User: The target is a bacterial ATP synthase F1 complex delta/epsilon subunit N-terminal domain-containing protein.

Target sequence: MFGNGKNDSKVESFQLKILSPDKKYFDGEAISVSATNQHGPFDVLAEHTNFFSLLSSGVMVVKTSGGDLPIPMKTGIIKVANHQVIAFVNI

Starting nanobody, numbered sequentially: QVQLQESGGGLVQAGGSLRLSCAASGSTSGIFLTGWYRQAPGKEREFVAGIFDVGGTLYADSVKGRFTISRDNAKNTVYLQMNSLKPEDTAVYYCAVLYLDDSTNFGDIDPDFFYWGQGTQVTVSS

Computed backbone of the complex, before any changes:
Amino acid sequence: MFGNGKNDSKVESFQLKILSPDKKYFDGEAISVSATNQHGPFDVLAEHTNFFSLLSSGVMVVKTSGGDLPIPMKTGIIKVANHQVIAFVNI
Amino acid sequence: QVQLQESGGGLVQAGGSLRLSCAASGSTSGIFLTGWYRQAPGKEREFVAGIFDVGGTLYADSVKGRFTISRDNAKNTVYLQMNSLKPEDTAVYYCAVLYLDDSTNFGDIDPDFFYWGQGTQVTVSS
Repeated sequence: MFGNGKNDSKVESFQLKILSPDKKYFDGEAISVSATNQHGPFDVLAEHTNFFSLLSSGVMVVKTSGGDLPIPMKTGIIKVANHQVIAFVNI
Repeated sequence: QVQLQESGGGLVQAGGSLRLSCAASGSTSGIFLTGWYRQAPGKEREFVAGIFDVGGTLYADSVKGRFTISRDNAKNTVYLQMNSLKPEDTAVYYCAVLYLDDSTNFGDIDPDFFYWGQGTQVTVSS
């Protein structure tokens, strides 16, 4: 739906929230988020379909227009729906 | 809002078993995750086990193989079967739920979306 046929639409973003029961680690627009599950590393982008996964311990990397933000985490989950992404870490 | 009632705690000797229950009442629609957490005196609260509305489970490494989480949907109750108990399992155990359904705007979610019970004491003697 978005973008012009003539111009590159290079930056699509999505709303991303990353939190634990105790604090909020990220709340804003992201270009991508990288994480790891039982099958290995994966990326979520703006056009990602609905998705749910348990997360392995590691570092989530949030790519934003202002740079990359690493977020160390242990147990966690990620859910993608309606162009929004939420992750619960250290649950 | 949801109300959570934990039960089943008590005093047990090492090697023994207990079964905790978390009965949910009130607004139970939209519960995405029900989890058990525990807190020993002077320590931070830690995750123990969780069960998702879609049926998946998640366990802390310290309890894998000894604890089992399950759910009885007819009773709106989540259970934690604790076998092979050790003195280091001594803690107050809390049930908590997280609401998340298809109508939830993720922008509205914050840590206060976790709703907590009052806790039940588990004491494991050596």

All structures and binding outcomes here are computed predictions, not measurements.

What does L58F+P111I do to the binder?

Model: Predicted affinity is about the same, so the starting design remains the reference. In CDR2, F58 rests on target T75 and I91 as leucine does. In CDR3, I111 keeps target K23 and trades P21 for D22.

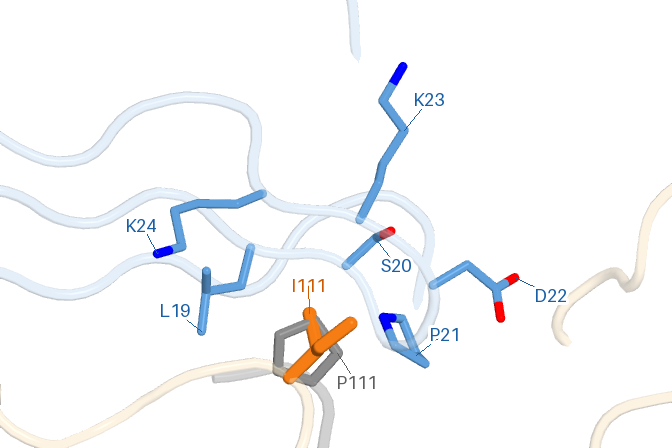
P111I beside target L19 to K24, with the old side chain gray, the new one orange and target residues blue. Throughout, dashed lines are the polar contacts of just the one model drawn; the text counts only contacts that most of the models share.

User: What about D108V?

Model: This variant is expected to be a weaker binder. D108 in CDR3 only grazes target K17, and the valine variant has no reliably modelled complex, so the contacts leave the loss unexplained.

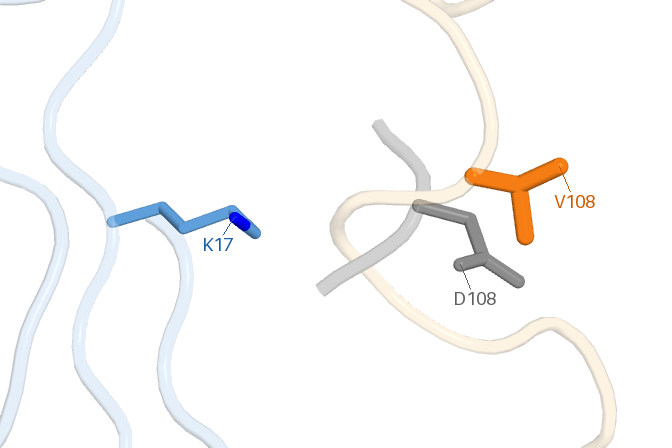
D108V near target K17.

User: And L58H?

Model: Predicted affinity holds steady. Histidine leaves target T75 and I91 for L54, possibly an even exchange.

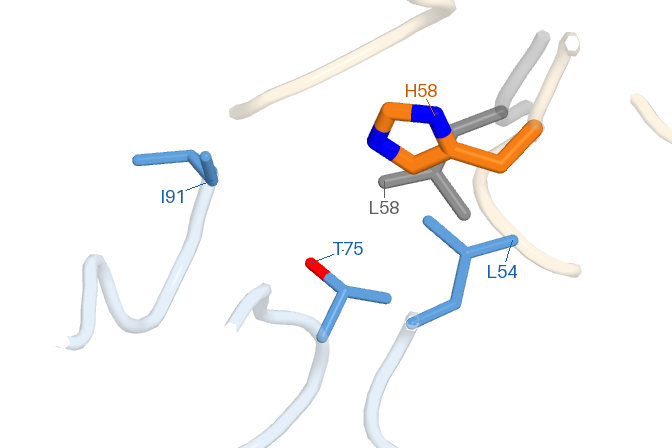
L58H with target L54, T75 and I91.

User: How does L100F+P111R fare?

Model: Predicted affinity falls. In the reference's CDR3, L100 lies against target K79 and F88, and P111 against P21 and K23. The variant cannot be placed with confidence. Phenylalanine may crowd its site, or arginine may repel the target's lysines, but neither mutation is isolated.

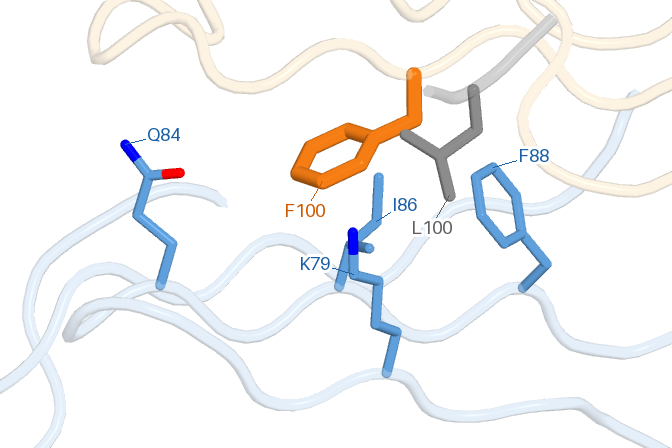
L100F with target K79, Q84, I86 and F88.

User: What happens with L58N+F106L?

Model: Predicted affinity rises sharply, and this becomes the reference. N58 still touches target T75 but replaces leucine's packing on I91 with a hydrogen bond to its backbone. In CDR3, L106 keeps target K79, Q84 and I86, giving up V85 and a backbone hydrogen bond to K17.

Elsewhere, framework Y37 gains a hydrogen bond to the target's N90 backbone, and binder L33 and F47 reach target I91 and T75 respectively, while binder F52 loses target F52. The new polar contacts plausibly seat the binder better, though neither mutation can take sole credit.

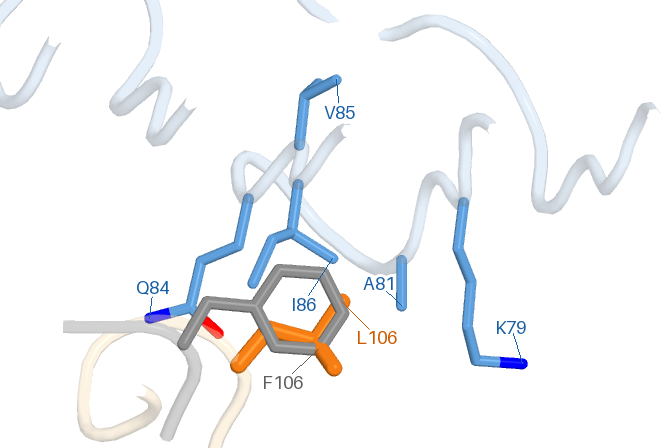
F106L with target K79, Q84, V85 and I86.

User: And L98V+N105E?

Model: A much weaker binder is expected. In the reference's CDR3, L98 presses on target F88 and N105 hydrogen-bonds to target Q84. The variant has no dependable pose; shorter reach at 98 or added charge at 105 could be responsible.

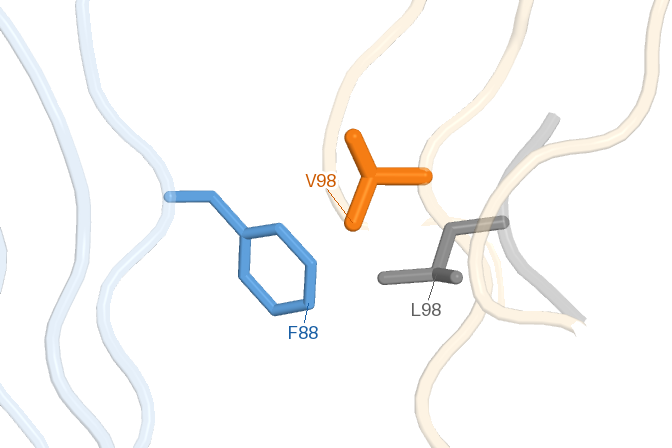
L98V beside target F88.

User: What does F32K+L106M do?

Model: Predicted affinity falls steeply. F32 in CDR1 covers target F52 and I77, whereas lysine finds no stable contact, probably because its charge suits that hydrophobic patch poorly. M106 keeps target K79 and I86 but loses Q84, and the hydrogen bonds from binder Y37 and N105 disappear. Either mutation could contribute.

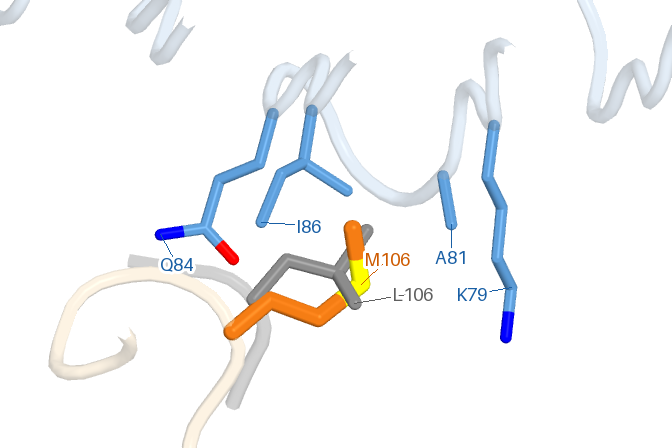
L106M with target K79, A81, Q84 and I86.

User: How about D110N?

Model: No real change in affinity is predicted. Either residue at this CDR3 position merely brushes target L19, suggesting the charge matters little. Binder N58 gains a hydrogen bond to the target's G76 backbone without evident benefit.

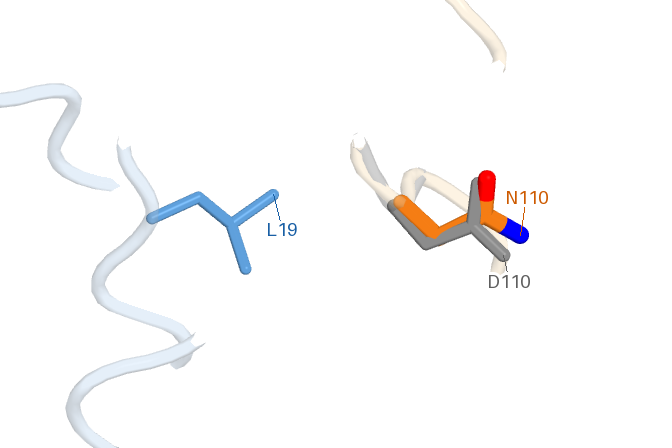
D110N near target L19.

User: And Y59F?

Model: Expected binding is similar. This CDR2 residue hardly reaches target T75 with or without its hydroxyl.

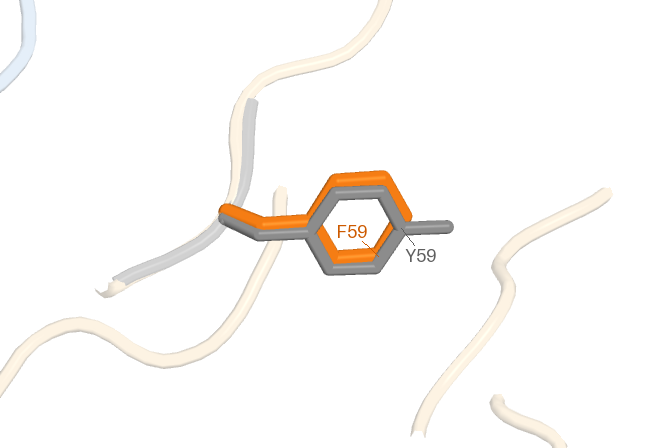
Close-up of Y59F.

User: What follows from F114V?

Model: The variant is expected to be a far weaker binder. F114 in CDR3 spans target P21, F88 and I91. With valine no trustworthy pose emerges, presumably because a small side chain cannot bridge this nonpolar surface.

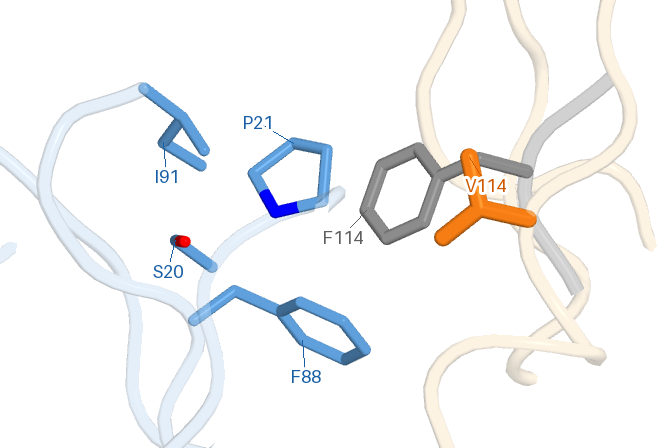
F114V with target S20, P21, F88 and I91.

User: And P111W?

Model: Predicted affinity drops heavily. Tryptophan keeps target K23 and adds K24, while binder L106 and G107 gain contacts with target V80 and Q84 respectively. However, framework Y37 loses its hydrogen bond, and F47 lets go of target T75 and N90. The bulky ring may shift the binder at the framework's expense.

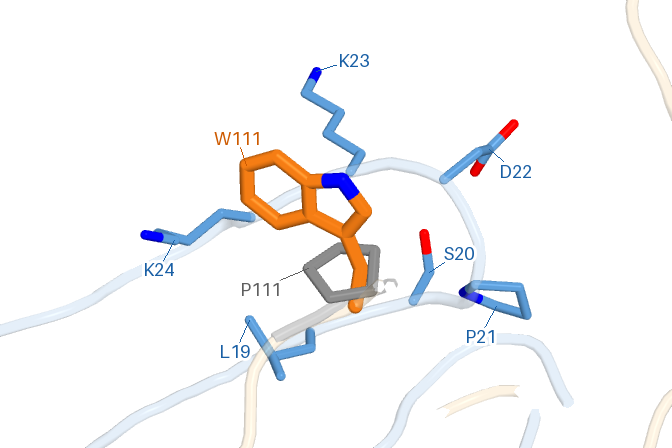
P111W beside target L19 to K24.

User: What does I109V do?

Model: Predicted affinity rises, and I109V joins L58N+F106L in the reference. Like isoleucine, valine at this CDR3 position sits against target I86 and F88 and makes a backbone hydrogen bond to K17. The smaller side chain may fit more easily, but the unchanged contacts do not explain the gain.

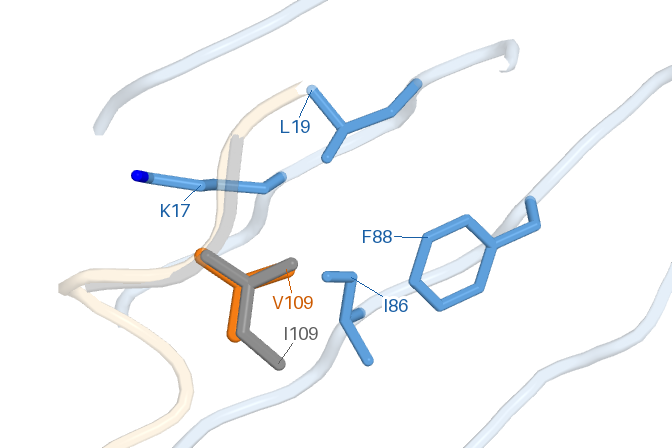
I109V with target K17, L19, I86 and F88.

User: How does T57D fare?

Model: Predicted affinity stays level. Threonine and aspartate both just skim target L54, so this CDR2 position appears peripheral.

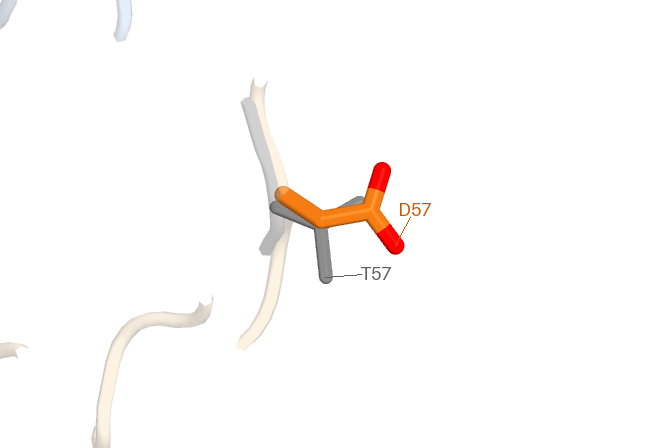
Close-up of T57D.

User: And N58P?

Model: This is expected to be a much weaker binder. Proline still touches target T75 but lacks the side-chain amide that hydrogen-bonds to the G76 and I91 backbone. Binder Y37, F47 and F114 also lose contacts with target N90, T75 and I91 respectively. Both the missing amide and proline's rigid backbone may matter.

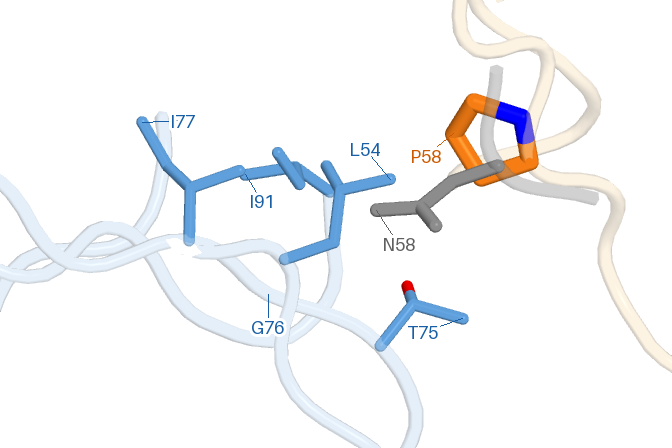
N58P with target T75, G76 and I91.

User: What about P111I by itself?

Model: Predicted affinity is essentially unchanged. Isoleucine lies against target K23 as proline does, and a new salt bridge from binder D110 to target K24 brings no clear advantage. The reference keeps proline.

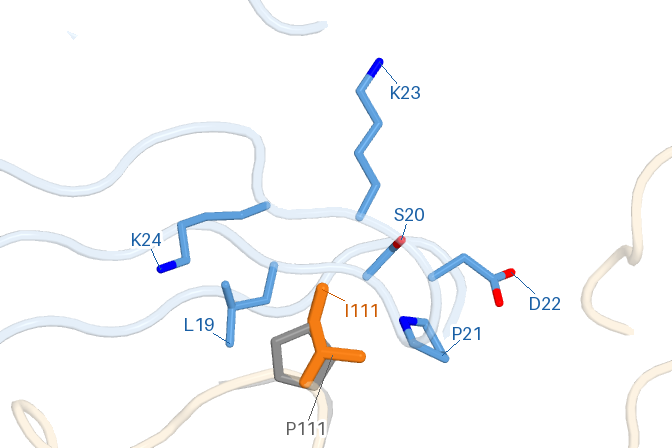
P111I beside target L19 to K24.

User: What happens with L106Y?

Model: It is expected to be a stronger binder and becomes the reference. Tyrosine retains target Q84 and I86 and restores the V85 contact and the backbone hydrogen bond to K17. Binder V109 gains target L19, and P111 gains P21 and D22, although binder N105 loses its bond to Q84. The ring may settle CDR3 along the target's strands. The original phenylalanine makes similar contacts, so the hydroxyl's role is unclear.

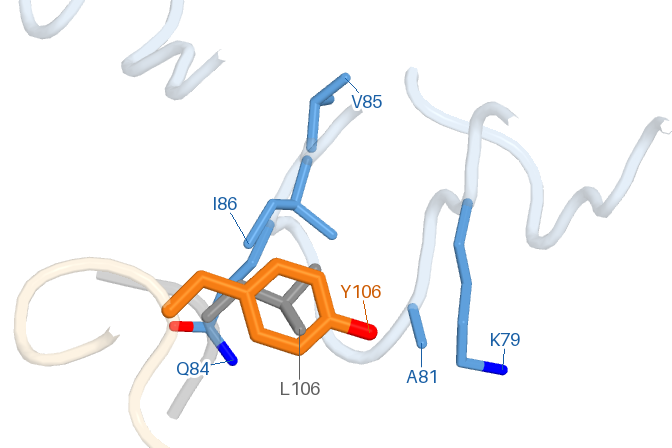
L106Y with target K79, Q84, V85 and I86.

User: And T57I+L98I?

Model: Predicted affinity falls sharply. I57 has no lasting contact, while I98 keeps target F88 and adds I91. Binder N105, D108 and F113 gain contacts too, but F32 loses target K79, Y37 its bond to N90, and F47 its contact with T75. Altered branching at 98 might displace neighbouring residues, though T57I cannot be ruled out.

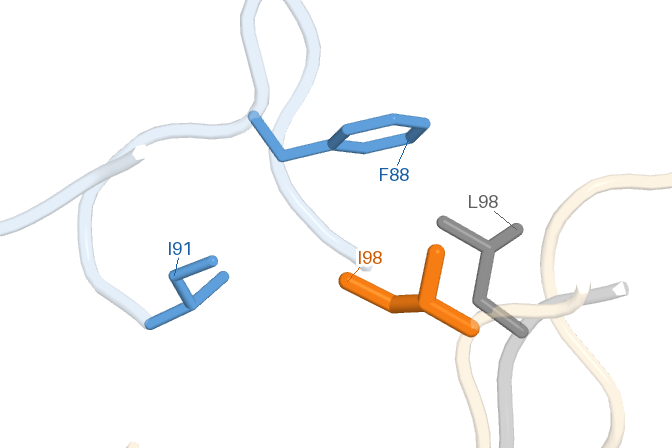
L98I with target F88 and I91.

User: Which design comes out best overall?

Model: The one carrying L58N+F106Y+I109V relative to the start. It is expected to be a much stronger binder than the starting nanobody, and its interface is modelled with confidence.

Final sequence: QVQLQESGGGLVQAGGSLRLSCAASGSTSGIFLTGWYRQAPGKEREFVAGIFDVGGTNYADSVKGRFTISRDNAKNTVYLQMNSLKPEDTAVYYCAVLYLDDSTNYGDVDPDFFYWGQGTQVTVSS

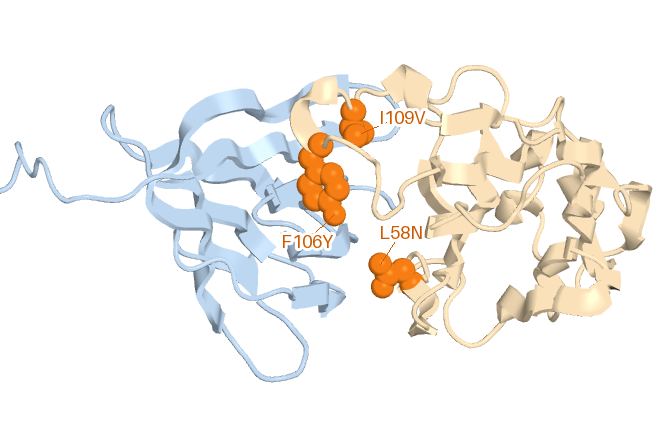
The final complex, with the target pale blue, the binder pale orange and mutated side chains as orange spheres.

User: What does this target want from a binder?

Model: The predictions favor hydrophobic packing supported by hydrogen bonds involving backbone atoms. Binder F32 and F52 cover target F52 and I77, while binder L98, V109 and F114 gather around target F88. Tyrosine is preferred to leucine at 106, and valine to isoleucine at 109, with both positions bonding to target K17 through their backbones.

The predictions also favor asparagine at binder 58, bonding to the target's G76 and I91 backbone, together with framework Y37 and F47. Loss of the bond from Y37 to target N90 repeatedly accompanies large predicted losses, even when contacts appear elsewhere.

Peripheral binder positions tolerate T57D, Y59F and D110N, and 111 accepts isoleucine. The predictions argue against proline at 58, tryptophan at 111 and valine at 108 or 114. Less certainly, since the evidence comes from paired mutations, they favor keeping charge away from binder position 32 and retaining leucine at 98 and 100.